Interviewer: The starting design is a 94-residue minibinder, and its target is a bacterial PadR family transcriptional regulator.

The target sequence is: MTDKTKTTDSNIRAQMRKGILEYCVLLLLSRQRAYPSDIINGLSEASLIVVEGTLYTLLNRLRKEGKLNHEWEESPKGPPRKYYFITDVGKDTLEEMSEAWDEIVANVNHFRNMQ

The binder starts as: SFEKPLRYAKYWAKYEVKNTLEGKIGVDLSEEYEKIKKALEALGKGDKGAKEVVKEVYQEILKKFDLNKDNKQILAYFFDELIEDVEDVLKAMQ

The predicted pose of the binder on its target:
């Protein structure tokens, strides 16, 4: 069932999207805390197709690096749930990533706009 | 008090490892959950071996089922979370 179009598109997009997933996760969490399902849905809404195992591996790595953490939330009507939130280390990383991203955009636009 | 973190560990084991993880990786984890459940019950009675039991169950799942890479990553996440919940109980017992 695997076709060549899917494989070719994946390679090109993977090469160009390297590092973007972490940046997008930190952007999402900088706005509000989230459950993993909310993170998956948010990435999907932005047309970032993510294999679930890849996201879970990333979340675990970011937590071990101290860029995000999780916490239990009590619920009046149901079981408690774990949510993720961005840390101060994560906010510092996000700021650095935003600066690097703006630089990349400016560099690419320089070449795209050459006469 | 360790009662609250123990309740959290039990919730994670039942609702996330048994129910959610089963659905995501497509296997029946009933036997594995029963081992974890017994270890958490023993933890509540002062038997501090639950962390080792959880690690053993994780390895048993890897041996018992032919999981693909994605499912192994999902499994690792849910079990890392459970280990941390057990560690929270152990810290609260100190």

How does it sit?

Designer: The binder's helix 4 lies across a helical stretch of the target, including Y56, N60 and R63, and reaches the strand residues H70, K82 and Y84. Its helix 1 meets the target's W72, on a strand, and the loop residues E74, P79 and P80. All the structures and outcomes here are computed rather than measured. Each step is compared with the parent sequence, meaning the best design so far.

Interviewer: The binder's E84, on helix 4, forms a salt bridge with the target's R63 and a hydrogen bond with its H70. Before I put E84S on the order sheet, is it predicted to hurt binding?

Designer: No, it is predicted to help, and E84S joins the parent sequence. Serine gives up the salt bridge but keeps the bond to H70. Perhaps a small polar group is enough here, since the binder's E81 already pairs with R63.

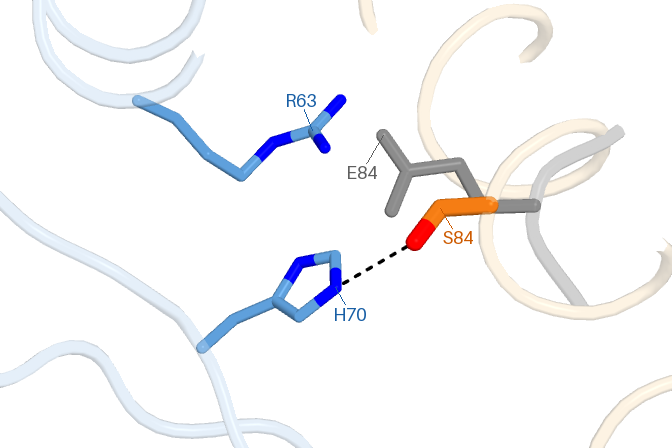
E84S beside the target's R63 and H70, with the old side chain gray, the new one orange and target residues blue. Only one of the repeated predictions is pictured each time, with dashes for its possible hydrogen bonds; the text counts only contacts that most of the models share.

Interviewer: On helix 1, the binder's W12 packs against the target's W72 and K82. We are deciding which designs to keep, so should W12Y bind worse than the parent sequence?

Designer: No, it is expected to bind better, so it is carried forward. Tyrosine touches the same residues, while the binder's K24 stops packing against the target's E52. The smaller ring may fit more comfortably, but the contacts don't explain the gain.

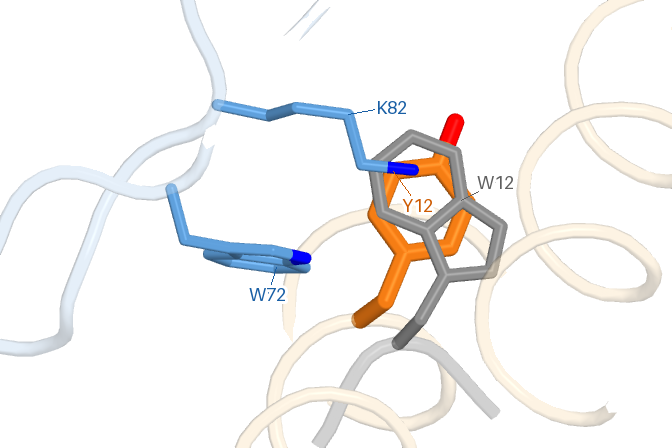
W12Y with the target's W72 and K82.

Interviewer: That K24, also on helix 1, still has a salt bridge to the target's E52. Hypothetically, would K24S make binding worse or better?

Designer: Worse, by prediction, so lysine stays. Serine makes no lasting contact, although the binder's I74 now touches E52. Pairing with that acid probably takes lysine's reach and positive charge.

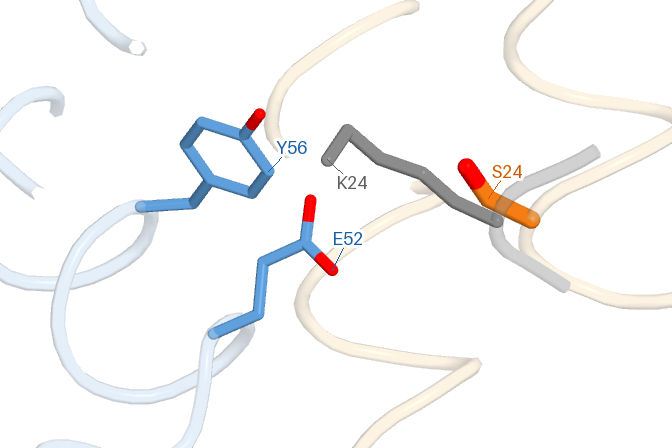
K24S with the target's E52 and Y56.

Interviewer: The binder's D80, on helix 4, packs against and hydrogen-bonds to the target's N60, and forms a salt bridge with K64. If you tried D80E, what would you anticipate?

Designer: Essentially no change in predicted binding, and the parent sequence stands. Glutamate loses the hydrogen bond but keeps the packing and the salt bridge, which suggests either acid can serve here.

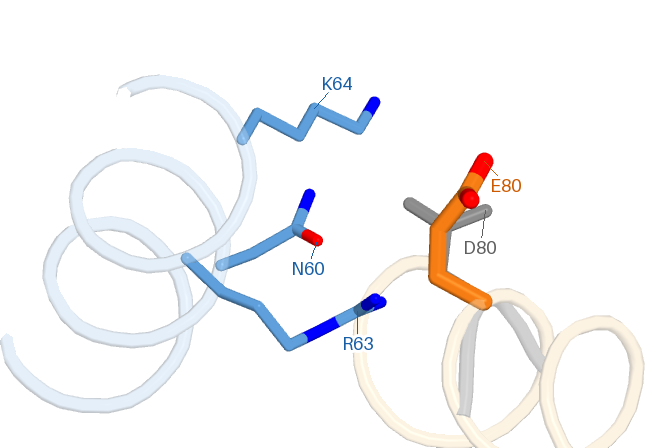
D80E with the target's N60, R63 and K64.

Interviewer: The binder's I74, on helix 4, rests against the target's Y56. Does I74Y weaken predicted binding?

Designer: Yes, it does, and isoleucine stays. Tyrosine touches more of the target, adding E52 and G53, but the binder's D70 loses its packing on V51 and its hydrogen bond to the G53 backbone. The bulky ring may push that end of the helix away.

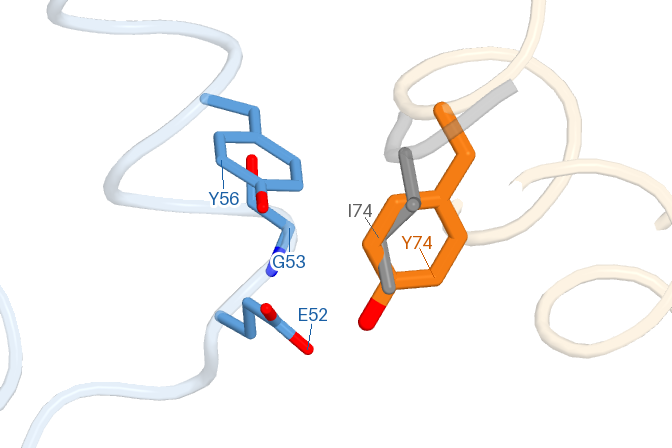
I74Y with the target's E52, G53 and Y56.

Interviewer: The binder's E81, on helix 4, forms salt bridges with the target's R63 and K82 and hydrogen bonds with H70 and Y84. It also packs against H70 and has a backbone hydrogen bond with K82. Predict the consequence of E81D for target engagement.

Designer: Probably weaker engagement, so it is dropped. Aspartate keeps the salt bridges and the hydrogen bond to H70 but loses the rest. Being a carbon shorter, it seems unable to reach all these partners at once.

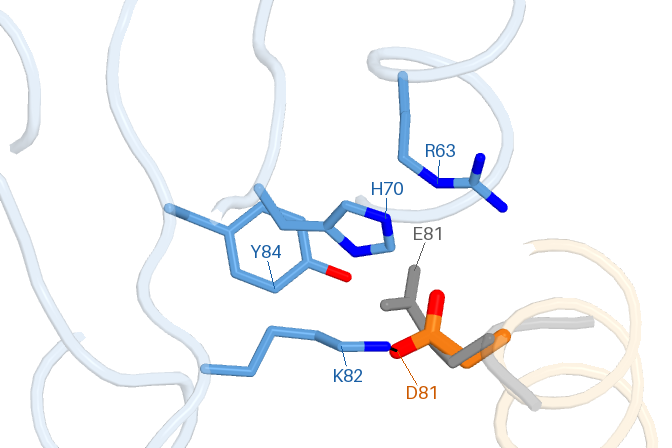
E81D with the target's R63, H70, K82 and Y84.

Interviewer: The binder's R7, on helix 1, has a salt bridge to the target's E74. Before I order R7Y, is it expected to hurt binding?

Designer: No, it is predicted to be essentially neutral, and arginine stays. Tyrosine trades the salt bridge for packing against the target's P80. Aromatic rings sit well on proline, so the exchange may be about even.

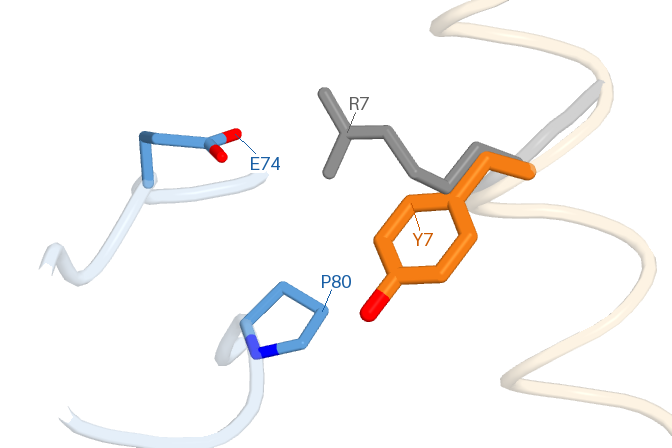
R7Y with the target's E74 and P80.

Interviewer: This step combines Y15W and E81T. The binder's Y15, on helix 1, has no persistent target contact in this parent, while E81 engages the target's R63, H70, K82 and Y84. Should this variant bind worse than the parent sequence?

Designer: Yes, it is predicted to bind worse, and neither substitution is kept. Tryptophan finds no stable partner. Threonine merely packs against H70 and K82, and the binder's Y12 loses touch with K82. I suspect the lost salt bridges and hydrogen bonds, but this step can't separate the substitutions.

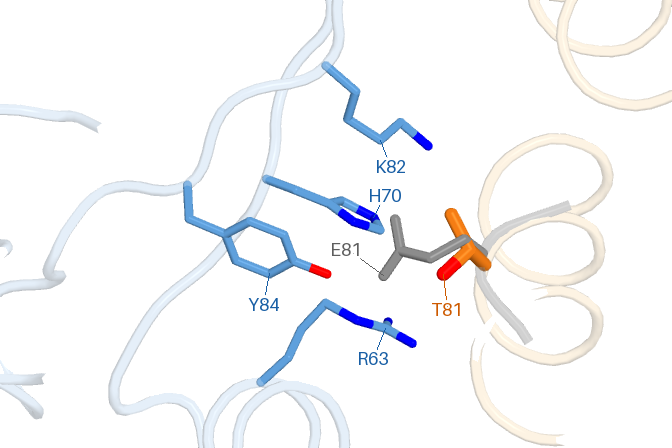
E81T with the target's R63, H70, K82 and Y84.

Interviewer: The binder's D85, on helix 4, packs against and hydrogen-bonds to the target's W72, and forms a salt bridge with K82. Would D85L make binding worse or better?

Designer: Far worse, in the predictions, so aspartate stays. Leucine retains only the packing on W72. Along the helix, the binder's Q73 loses a hydrogen bond to the target's T57, Y77 leaves Y84 and D80 stops packing on N60, although I74 gains E52 and D80 pairs with R63. Leucine can satisfy neither tryptophan's ring NH nor lysine's charge, and losing that anchor may shift the helix.

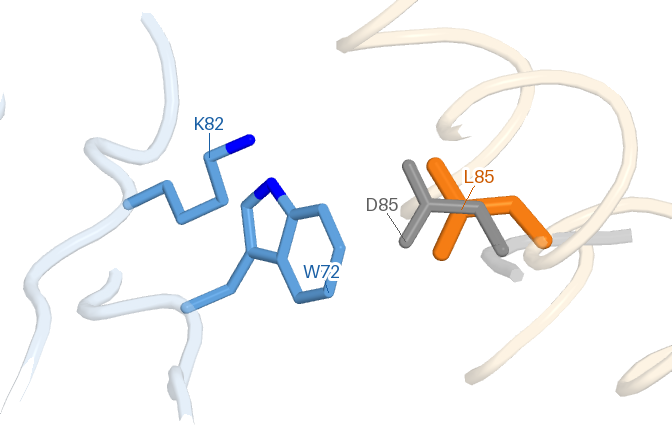
D85L with the target's W72 and K82.

Interviewer: The binder's Y8, on helix 1, packs against the target's W72, E74 and P80 and hydrogen-bonds to E74. Its Y77, on helix 4, packs against the target's Y56, L59 and Y84 and hydrogen-bonds to Y84. What would you anticipate from Y8I with Y77K?

Designer: A large predicted decline, and both are dropped. The variant can't be placed on the target reliably, so its contacts are unknown. Removing an aromatic ring from each helix may undermine both, though I can't divide the blame.

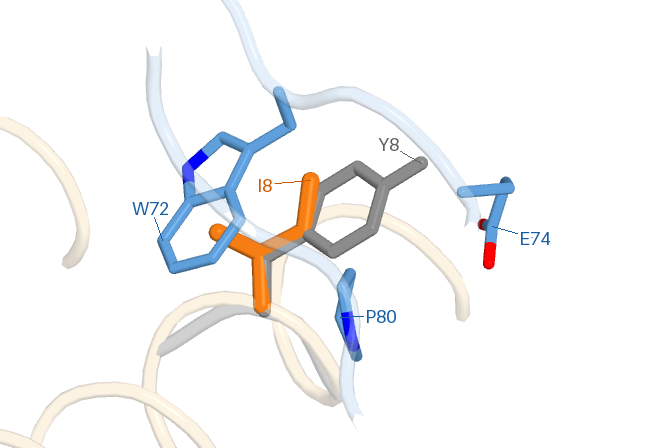
Y8I with the target's W72, E74 and P80, the variant overlaid on the parent's pose.

Interviewer: The binder's K4, on helix 1, only grazes the target's E74, and its F78, on helix 4, packs against Y56. Do K4M and F78Q together weaken predicted binding?

Designer: Yes, they do, so the parent sequence stands. Methionine likewise just brushes E74, while glutamine loses hold of Y56. The binder's K24 gains packing against the target's E52. The missing aromatic contact is the likelier cause, but neither substitution is isolated here.

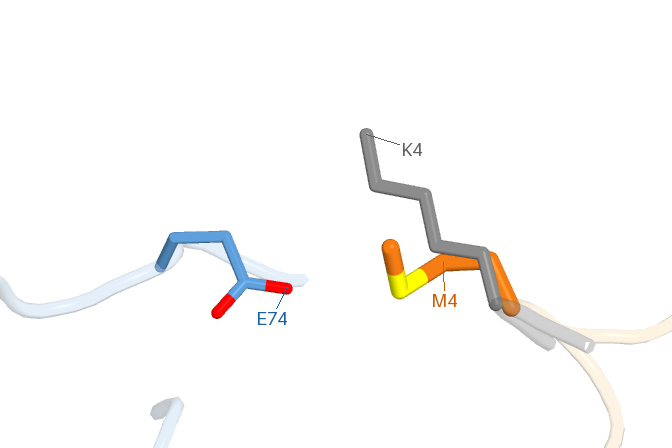
K4M with the target's E74.

Interviewer: The binder's Y15 still has no firm contact with the target. Predict the consequence of Y15K for engagement.

Designer: Probably no change, and tyrosine stays. Lysine finds no regular partner either, so this helix 1 position seems to contribute little.

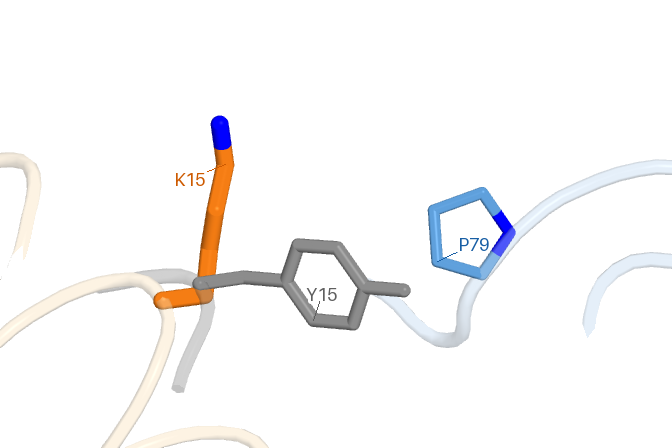
Y15K with the target's P79.

Interviewer: Next come Y11S and Y77F together. The binder's Y11, on helix 1, touches the target's P80, and Y77 packs against Y56, L59 and Y84, hydrogen-bonding to the last. Before I order this pair, is it predicted to hurt binding?

Designer: No, it is predicted to help, and both enter the parent sequence. Serine still touches P80. Phenylalanine loses the hydrogen bond but keeps the packing and adds the target's N60. The binder's I74 also gains contact with the target's E52, and E81 with Y84. A plain ring may suit this largely hydrophobic patch, but either substitution could account for the gain.

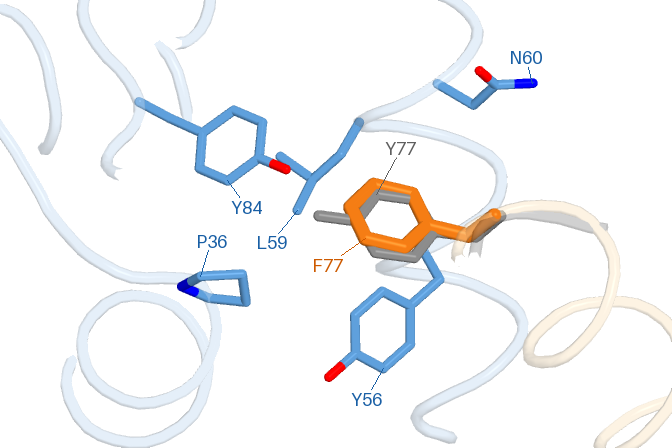
Y77F with the target's P36, Y56, L59, N60 and Y84.

Interviewer: In this parent, the binder's E81 keeps its polar bonds to the target's R63, H70, K82 and Y84, and packs against Y84. Should E81D bind worse in this setting?

Designer: Yes, it is again predicted to bind worse and is dropped. Aspartate holds the salt bridges, the backbone bond with K82 and the hydrogen bond to Y84, but loses H70 and the Y84 packing. As before, it appears too short to serve both H70 and Y84.

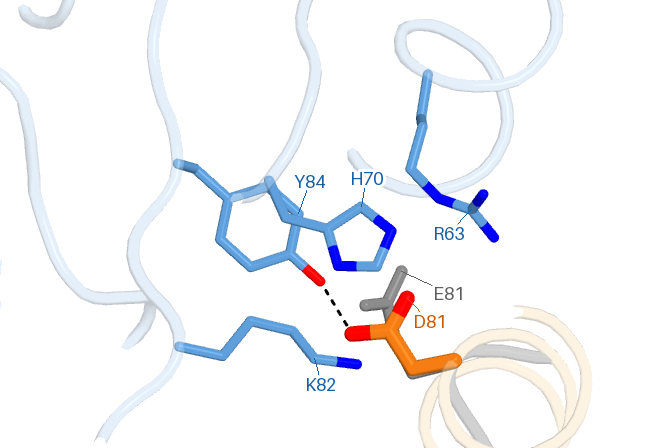
E81D in the updated parent, with the target's R63, H70, K82 and Y84.

Interviewer: The binder's Y8 still lies against the target's W72, E74 and P80, hydrogen-bonding to E74. Hypothetically, would Y8D make binding worse or better?

Designer: Far worse, as modelled, so tyrosine stays. Aspartate packs only against W72 and puts a negative charge near E74. The binder's F78 also loses the target's Y56, and D85 its hydrogen bond to W72, though K24 gains packing on E52. Lost ring packing and charge repulsion probably both contribute.

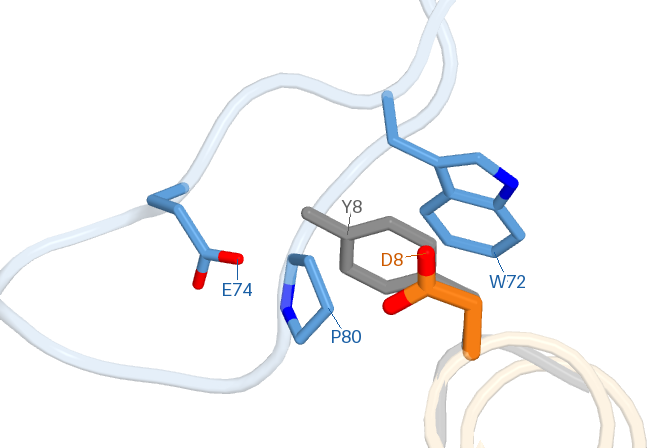
Y8D with the target's W72, E74 and P80.

Interviewer: The binder's R7 still pairs with the target's E74. If you tried R7Y in this parent, what would you anticipate?

Designer: Essentially no predicted change, and it isn't adopted. Tyrosine again settles against P80, and this time the binder's K4 forms a salt bridge with E74, which may help offset the loss.

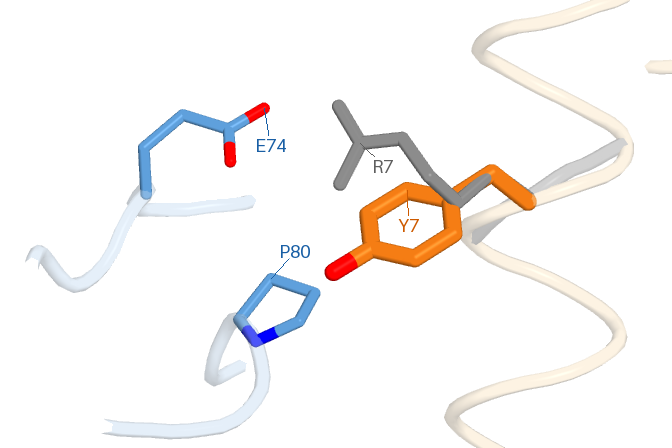
R7Y in the updated parent, with the target's E74 and P80.

Interviewer: In the parent sequence, that K4 only skims the target's E74. Does K4S weaken binding?

Designer: No, predicted binding looks unaffected, and lysine stays. Serine makes no sustained contact, but there was apparently little to lose. That adds to the suspicion that F78Q caused the decline seen alongside K4M.

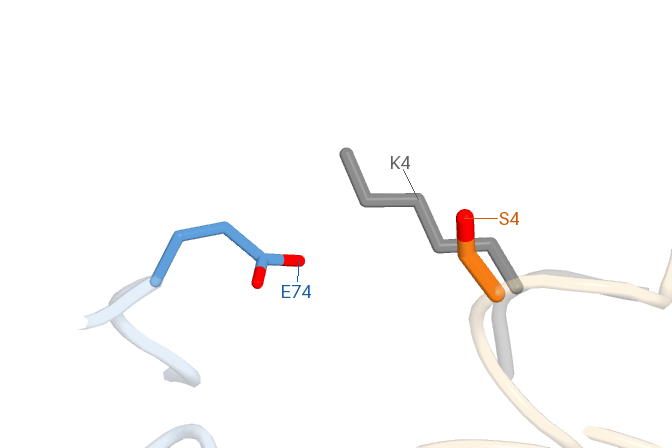
K4S with the target's E74.

Interviewer: Return to the binder's E81, bonded to the target's R63, H70, K82 and Y84. Predict the consequence of E81I for engagement.

Designer: Probably much weaker engagement, so it is dropped. Isoleucine packs against R63, H70 and K82 without any polar bonds. The binder's Y12 loses the target's K82, F77 loses L59, and S84 loses its hydrogen bond to H70. A hydrophobic side chain likely leaves these polar groups unsatisfied and disturbs its neighbors.

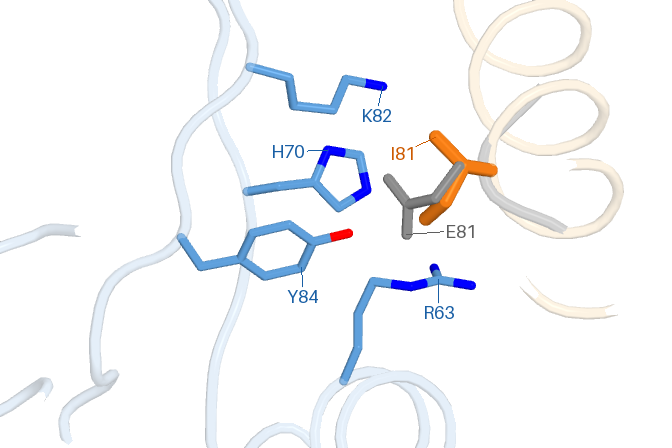
E81I with the target's R63, H70, K82 and Y84.

Interviewer: E81Q replaces the same glutamate, with its salt bridges to the target's R63 and K82 and hydrogen bonds to H70 and Y84. Before it goes on the order sheet, is it expected to hurt binding?

Designer: Yes, predicted binding suffers, and glutamate stays. Glutamine hydrogen-bonds to H70, K82 and Y84 but forms no salt bridges. It has glutamate's length without the charge, and aspartate has the charge without the length, so the site appears to need both.

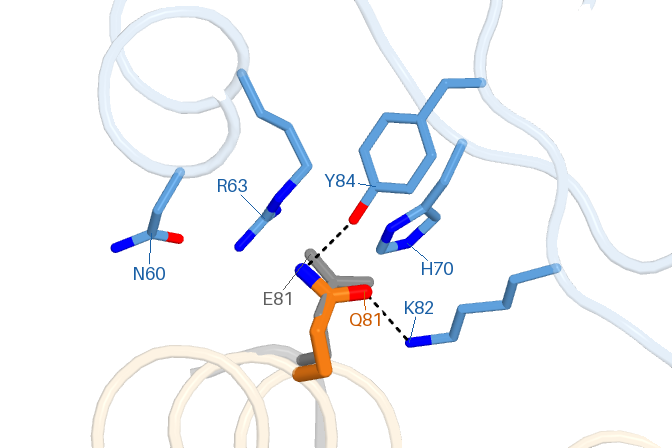
E81Q with the target's N60, R63, H70, K82 and Y84.

Interviewer: Which design comes out best overall?

Designer: The one carrying Y11S, W12Y, Y77F and E84S. It is predicted to bind far better than the starting design, and its interface is modelled with confidence.

Its sequence is: SFEKPLRYAKSYAKYEVKNTLEGKIGVDLSEEYEKIKKALEALGKGDKGAKEVVKEVYQEILKKFDLNKDNKQILAFFFDELISDVEDVLKAMQ

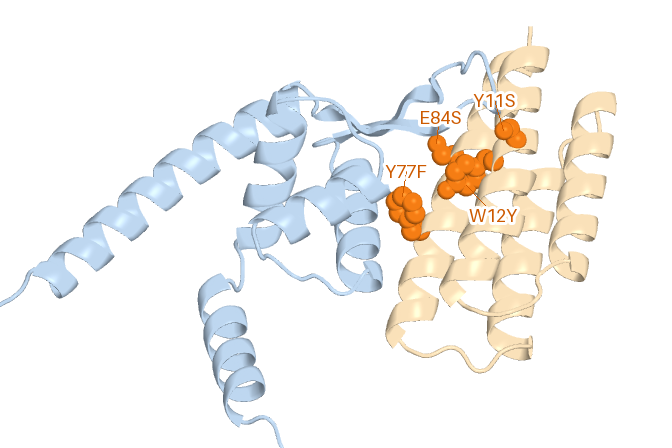
The final complex, with the target pale blue, the binder pale orange and the side chains that differ from the start as orange spheres.

Interviewer: What does this target want from a binder?

Designer: The predictions favor acids on helix 4 facing the target's basic residues: glutamate at binder position 81, aspartate at 85, and either at 80. They favor aromatic packing beside these, with tyrosines at 8 and 12 against the target's W72, and phenylalanines at 77 and 78 against its Y56, although those last positions change only in paired substitutions. They also favor lysine at 24 for the target's E52, a compact hydrophobic residue at 74 and serine at 84. Binder positions 4, 7 and 15 look tolerant.

They argue against shortening or neutralizing the binder's E81, putting hydrophobic residues at 81 or 85, adding bulk at 74, or replacing Y8 with an acid beside the target's E74.